# Nanobody substitutions against a Telmatospirillum ACT domain-containing protein

The nanobody covered a β-sheet surface and adjoining loops of its target, an ACT domain-containing protein from Telmatospirillum. This surface mixed hydrophobic and aromatic side chains with acidic residues and arginines. All structures and binding outcomes here were computed and scored by a model, not measured.

Target sequence: MNAALPPTLTTHLVSVVADADPGLLARLSGVLARLEILPLQIYSRLHQDAERRGGQADDNSAHLEIDLYLSAASAGNKDRLVALLRAMVGVESVATSA

Starting nanobody (VHH): QVQLVESVGGLVQPGDSLRLSCAASGPDFDLYAVAWFRQVPGKEREFVSHISLRGFTDYADSVEGRFTISRDSAKRTVYLQMNTLAPEDTAAYYCAARLGQPGNYEDPADYDSWGQGTLVTVSS

Predicted complex (target, then binder):
Amino acid sequence: MNAALPPTLTTHLVSVVADADPGLLARLSGVLARLEILPLQIYSRLHQDAERRGGQADDNSAHLEIDLYLSAASAGNKDRLVALLRAMVGVESVATSA
Amino acid sequence: QVQLVESVGGLVQPGDSLRLSCAASGPDFDLYAVAWFRQVPGKEREFVSHISLRGFTDYADSVEGRFTISRDSAKRTVYLQMNTLAPEDTAAYYCAARLGQPGNYEDPADYDSWGQGTLVTVSS
């Protein structure tokens, strides 16, 4: 299957780096539900090797990298989503499209 | 709509080092994953290295420990530091990018923006 191309509609990306905590995905889903956001795609990847993050030696724990692809209809709630995610326990940082 | 330009490659001797750069133009560079691929004539493009938009890196087994990928947001540039070069590293090197995390970072089909390629020759 070579259909792994991202949707060209993903101009509204919210990218989260968080602690590798199984409860984090449940809490993230809860925020999405609270804001009534249904992402077009959610992608997550577990990174277990701190060496592969540019050598941040004081952070040897595993991390989740989570990308949320939002429709234009959901983008009206993007700022509130980002604020709630940045306040969430276990979230290290959130990057978003302009 | 990111556009990518690789630095000039070169002719080097075994054991030498070379740094390639991939300069990006266009908006939202910080949200693009970038990868390097290489191609020897008559063969498919081979995965070399990947850096996610959040800075997580991956390497092909054949280059791990010798090559280092990094990114500089201020310069909108991704670098590939290639150390301990050997004749088998001779290839055309391509940078590629996509918005967000690729589903399979080793698959060229996951990337929608490509540089023109730059030739690296390691003498035998």

Numbering is sequential along each chain and follows no antibody scheme. At the start, the binder's CDR1 laid Leu31 against target Leu13 and the C-terminal residues. CDR2 reached from target Ser15 and Glu65 to the loop carrying Arg52, while CDR3 met target Leu13, Tyr43, Arg45, Asp67 and Tyr69. Each candidate was made from the running best and compared with it.

1. His50Tyr replaced a CDR2 histidine that only grazed target Arg45. The substitution was computed to be strongly unfavorable, and the starting design remained the running best. The candidate could not be placed reliably on the target, so there were no new contacts to interpret. The longer aromatic side chain may have lacked room.

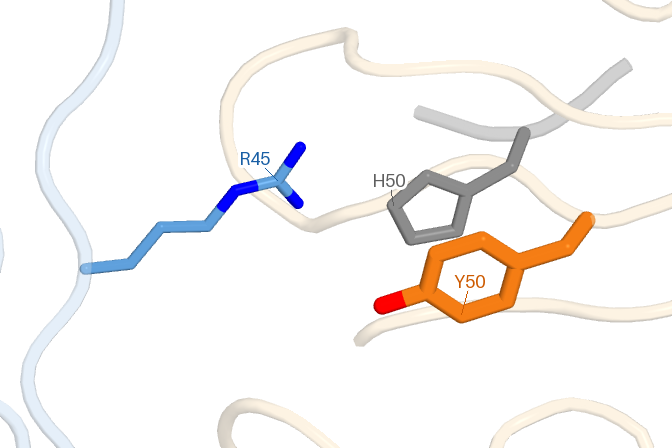
His50Tyr near target Arg45, with the old side chain in gray, the new one in orange and target residues in blue. Throughout, dashed lines are the polar contacts of just the one model drawn; the text goes by what most predictions agree on, which may be fewer bonds.

2. Leu99Phe changed a CDR3 leucine that rested against target Leu13. This candidate was superior by the score and became the running best. Phe99 kept the Leu13 contact and also reached target Pro7, suggesting that the ring covered this hydrophobic patch more fully.

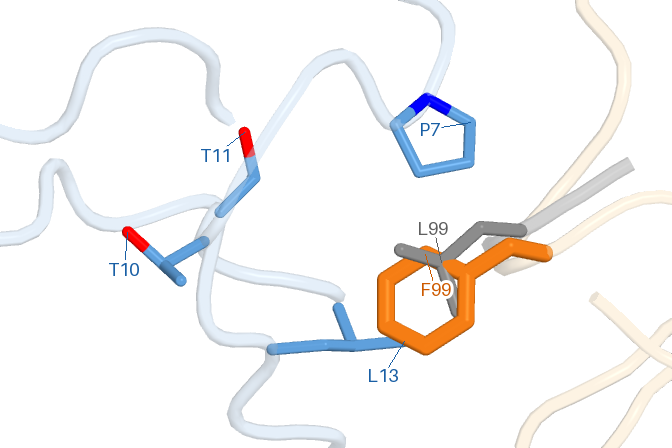
Leu99Phe with target Pro7, Thr10, Thr11 and Leu13.

3. Phe56Lys put a flexible, charged side chain in place of a CDR2 ring nestled among target Val17, His47, Arg53, His63 and Glu65. The result was far inferior by the score, and Phe56 was retained. No dependable binding arrangement emerged. Lysine probably could not replace the broad packing surface of the ring, even with an acidic partner nearby.

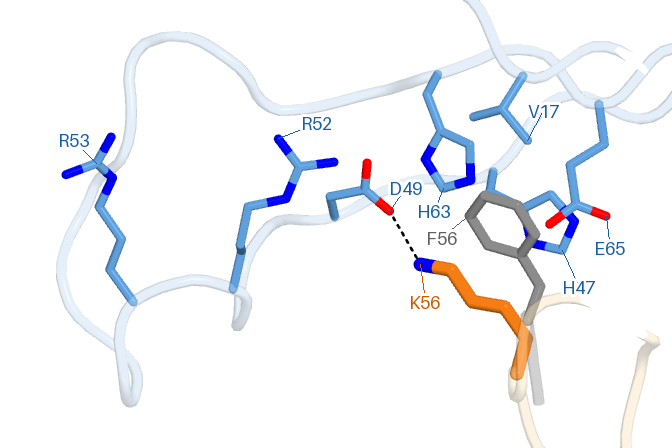
Phe56Lys with target Val17, His47, Arg53, His63 and Glu65.

4. Asp28Asn removed the charge from a CDR1 residue in light contact with target Ser97 and Ala98. It was computed to be neutral and was not carried forward. Asn28 brushed the same residues, so the charge seemed to matter little at this edge of the site.

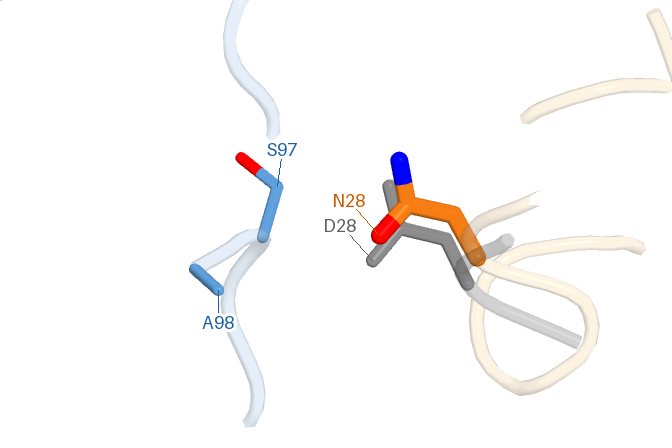
Asp28Asn beside target Ser97 and Ala98.

5. Asn104His altered a CDR3 residue with no persistent target contact. The score was essentially unchanged, and the running best stood. Histidine found no lasting partner either, consistent with a position outside the working interface.

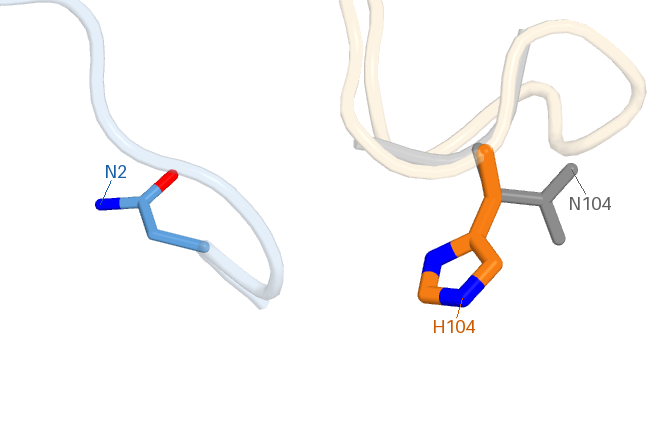
Asn104His with target Asn2.

6. Gln101Asn shortened a CDR3 residue that lay against target Tyr43 and hydrogen-bonded through its backbone to target Tyr69. The substitution was computed to be favorable and joined Leu99Phe in the running best. Asn101 stayed against Tyr43, made side-chain hydrogen bonds to target Glu65 and Asp67, and made a backbone bond to Asp67 instead of Tyr69. Binder Arg54 also gained a backbone hydrogen bond to Glu65. Removing a methylene probably set the amide at a suitable distance to donate hydrogen bonds to the acidic pair.

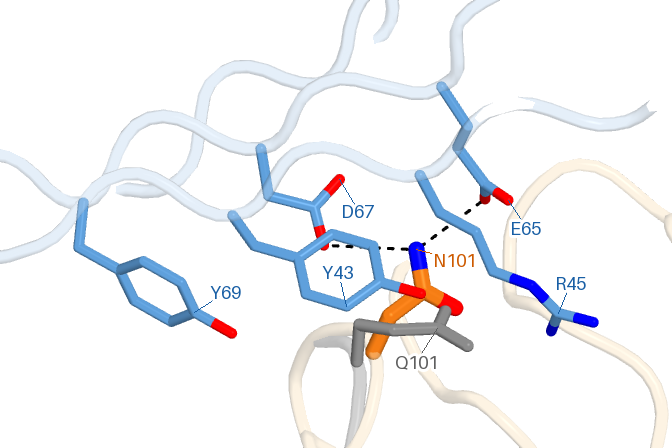
Gln101Asn with target Tyr43, Arg45, Glu65, Asp67 and Tyr69.

7. Leu53Phe enlarged a CDR2 residue that lightly touched target Leu13, Ser15, Glu65 and Asp67. By the score the candidate was far inferior, and it was dropped. Phe53 pressed against Leu13, Ser15 and Asp67, but the backbone hydrogen bonds from binder Arg54 to target Glu65 and from binder Asn101 to target Asp67 disappeared. The ring may have wedged this polar region apart, at a cost that extra packing could not repay.

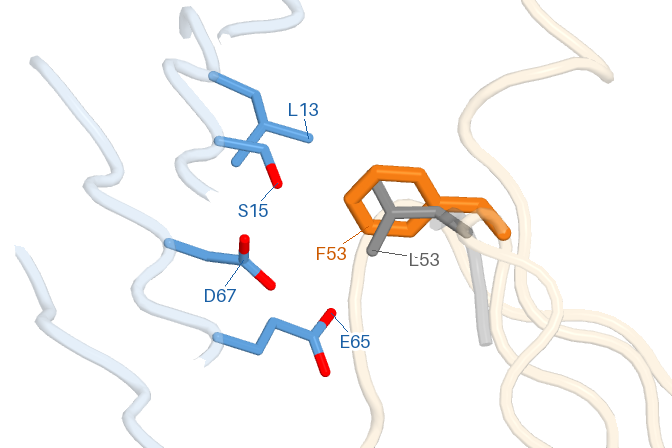
Leu53Phe with target Leu13, Ser15, Glu65 and Asp67.

8. Arg98Ser trimmed a CDR3 arginine that had marginal contact with target Tyr69. The computed effect was negligible, and arginine stayed. Ser98 had no regular contact with the target, which implied that the original touch contributed little.

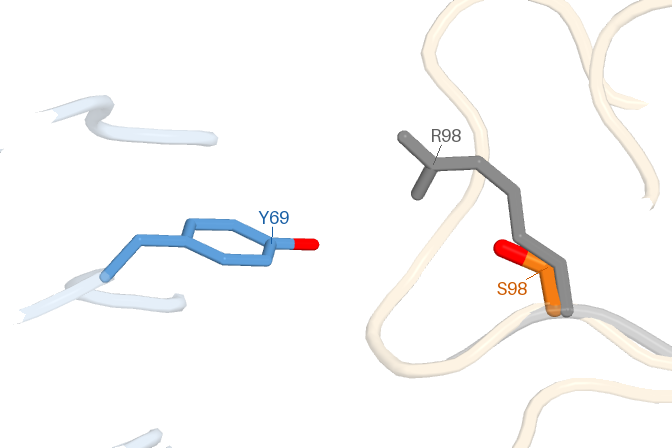
Arg98Ser near target Tyr69.

9. Phe56Trp widened the CDR2 ring that lay among target Val17, His47, Arg53, His63 and Glu65. Superior by the score, this candidate made Phe56Trp + Leu99Phe + Gln101Asn the running best. Trp56 preserved those contacts and added target Arg52. The indole probably filled more of the space between sheet and loop, and aromatic faces pack well against histidine and arginine. A need for broad, flat surface would also account for the lysine result.

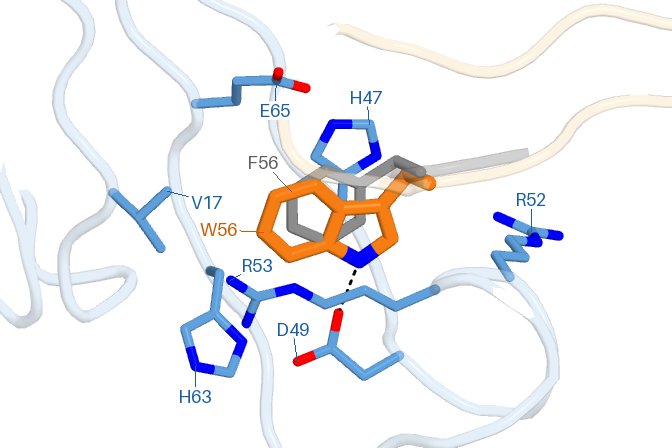
Phe56Trp with target Val17, His47, Arg52, Arg53, His63 and Glu65.

10. Tyr32Phe removed the hydroxyl from a CDR1 residue that had no stable target partner. The candidate scored about level with the running best and was not adopted. Phe32 likewise stayed unengaged. Binder Thr57 stopped packing against target Arg52, apparently at little cost.

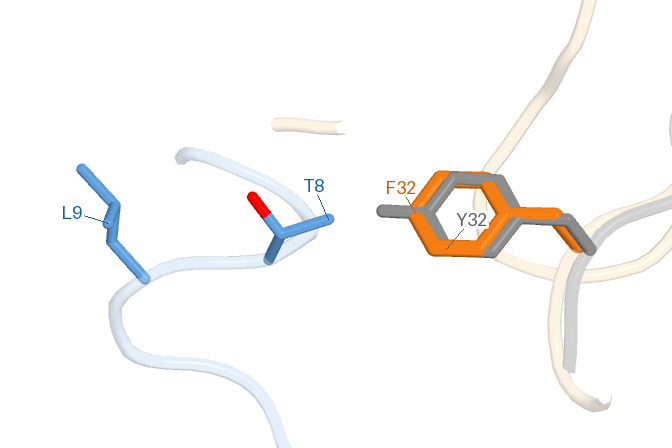
Tyr32Phe with target Thr8 and Leu9.

11. Tyr105Asp placed an acid where a CDR3 ring had leaned on target Arg45. This substitution was computed to be unfavorable, so tyrosine was kept. Asp105 formed a salt bridge with Arg45, but binder Asp58 lost its own bridge to that arginine, and binder Thr57 lost its packing against target Arg52. The candidate seemed to have traded one charge pair for another while giving up the aromatic contact.

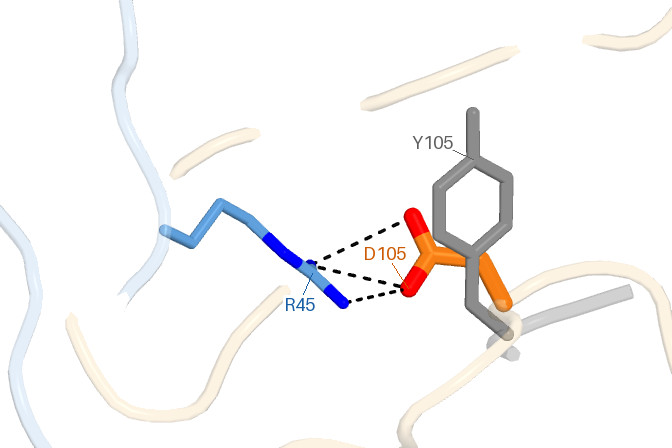
Tyr105Asp beside target Arg45.

12. Tyr32Arg introduced a positive charge at the CDR1 tyrosine that lacked lasting target contacts. It was neutral by the score and left the running best in place. Arg32 gained no consistent partner. Elsewhere, binder Asp28 and Thr57 lost their packing against target Ser97 and Arg52, respectively, and binder Arg98 lost a hydrogen bond to target Tyr69. These contacts were probably minor.

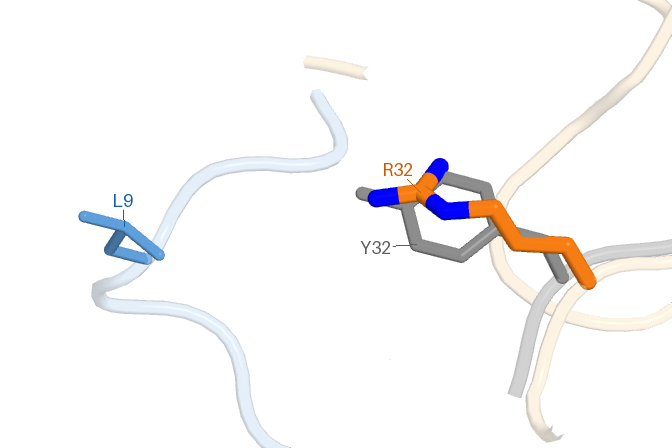
Tyr32Arg near target Leu9.

13. Asn101Lys replaced the CDR3 amide that lay against target Tyr43 and Asp67 and hydrogen-bonded to Glu65 and Asp67. The change was computed to be highly unfavorable and was discarded. Lys101 still touched Tyr43 and made a backbone hydrogen bond to target Tyr69, but it engaged neither acid. Binder Arg54 lost its backbone bond to Glu65, and binder Thr57 lost its side-chain hydrogen bond and packing with target Arg52. Despite its complementary charge, lysine was probably too long to fit as asparagine had.

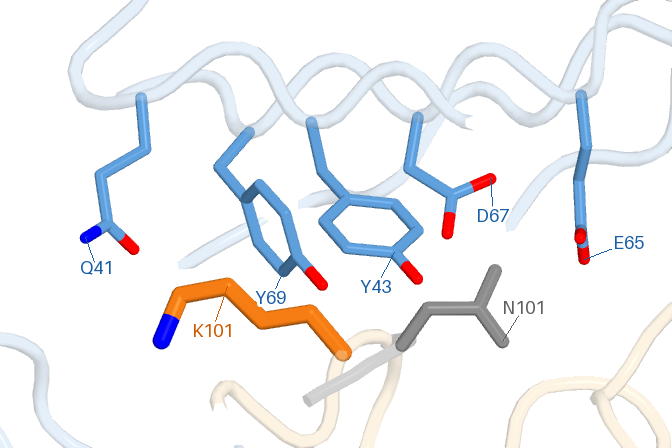
Asn101Lys with target Gln41, Tyr43, Glu65, Asp67 and Tyr69.

14. Thr57Lys changed a CDR2 residue that met target Arg52 through packing, a hydrogen bond between backbones, and a bond from its hydroxyl to the Arg52 backbone. The score hardly moved, and threonine was retained. Lys57 lacked the hydroxyl bond but kept the rest. The backbone pairing, which either residue could supply, likely explained the tolerance.

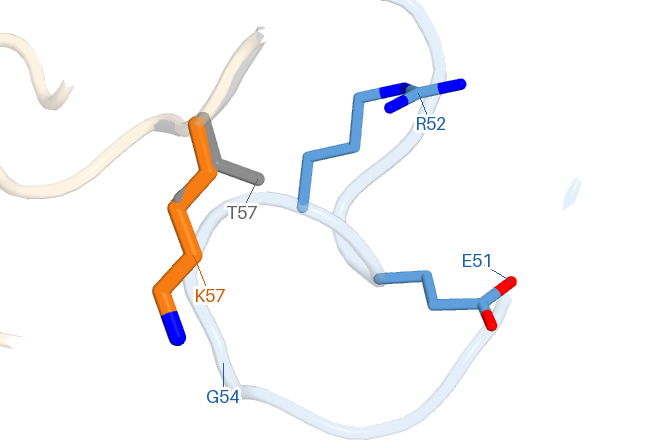
Thr57Lys with target Glu51, Arg52 and Gly54.

15. Tyr105Trp enlarged the CDR3 ring lying against target Arg45. Computed to be neither favorable nor unfavorable, it was not taken forward. Trp105 maintained the Arg45 contact, while binder Thr57 lost its side-chain hydrogen bond and packing with target Arg52. Together with the aspartate result, this suggested that an aromatic face was useful here but extra ring area was not.

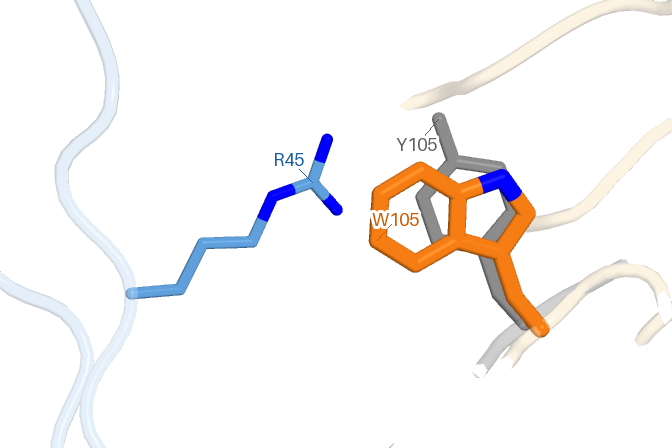
Tyr105Trp beside target Arg45.

16. Asn101Tyr set an aromatic ring at the CDR3 position that touched target Tyr43 and hydrogen-bonded to Glu65 and Asp67. The candidate was markedly inferior by the score, and asparagine stayed. Tyr101 lay against target Arg45 instead, with a backbone hydrogen bond to target Tyr69 and no bonds to the acids. Binder Arg54 gained packing against target Ser15 but lost its backbone bond to Glu65. Binder Thr57 also lost its packing with target Arg52, and binder Arg98 its bond to Tyr69. As with lysine, a larger side chain appeared to disrupt the compact polar network.

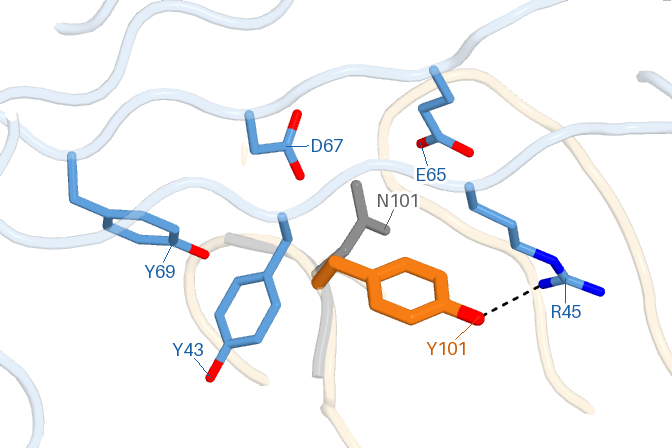
Asn101Tyr with target Tyr43, Arg45, Glu65, Asp67 and Tyr69.

The best design overall was Phe56Trp + Leu99Phe + Gln101Asn. It was far superior to the starting nanobody by the score, and its interface was predicted with confidence.

Final nanobody: QVQLVESVGGLVQPGDSLRLSCAASGPDFDLYAVAWFRQVPGKEREFVSHISLRGWTDYADSVEGRFTISRDSAKRTVYLQMNTLAPEDTAAYYCAARFGNPGNYEDPADYDSWGQGTLVTVSS

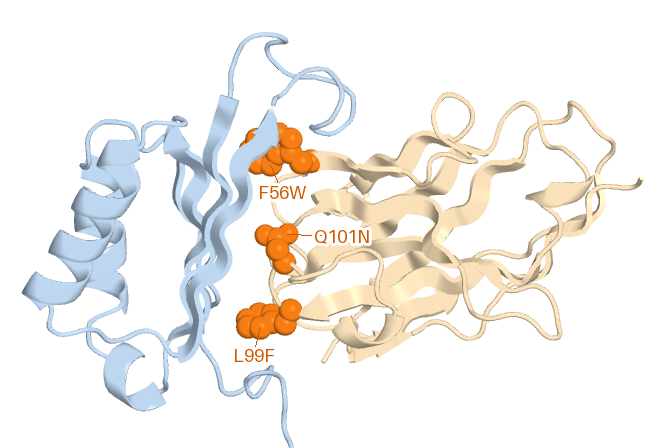
The whole final complex, with the target in pale blue, the binder in pale orange and the side chains that differ from the start as orange spheres.

Against this target, the predictions favored a closely fitted polar center flanked by aromatic packing. Binder position 101 did best with a short amide bonded to target Glu65 and Asp67. Position 56 favored a broad ring between target Val17, His47, His63 and the Arg52–Arg53 loop, with tryptophan the best tried. Position 99 favored phenylalanine beside target Leu13, and position 105 accepted tyrosine or tryptophan against target Arg45. Binder Leu31, Ser52, Arg54 and Asp58 supplied further packing, hydrogen bonds and a salt bridge, although their importance was never tested by substitution.

The predictions disfavored aromatic enlargement at binder positions 50 and 53, longer or bulkier residues at 101, and the charged replacements tried for the rings at 56 and 105. The substitutions at 28, 32, 57, 98 and 104 made little difference. Added packing improved predicted binding when it preserved existing interactions, particularly the hydrogen bonds around the target's acidic pair.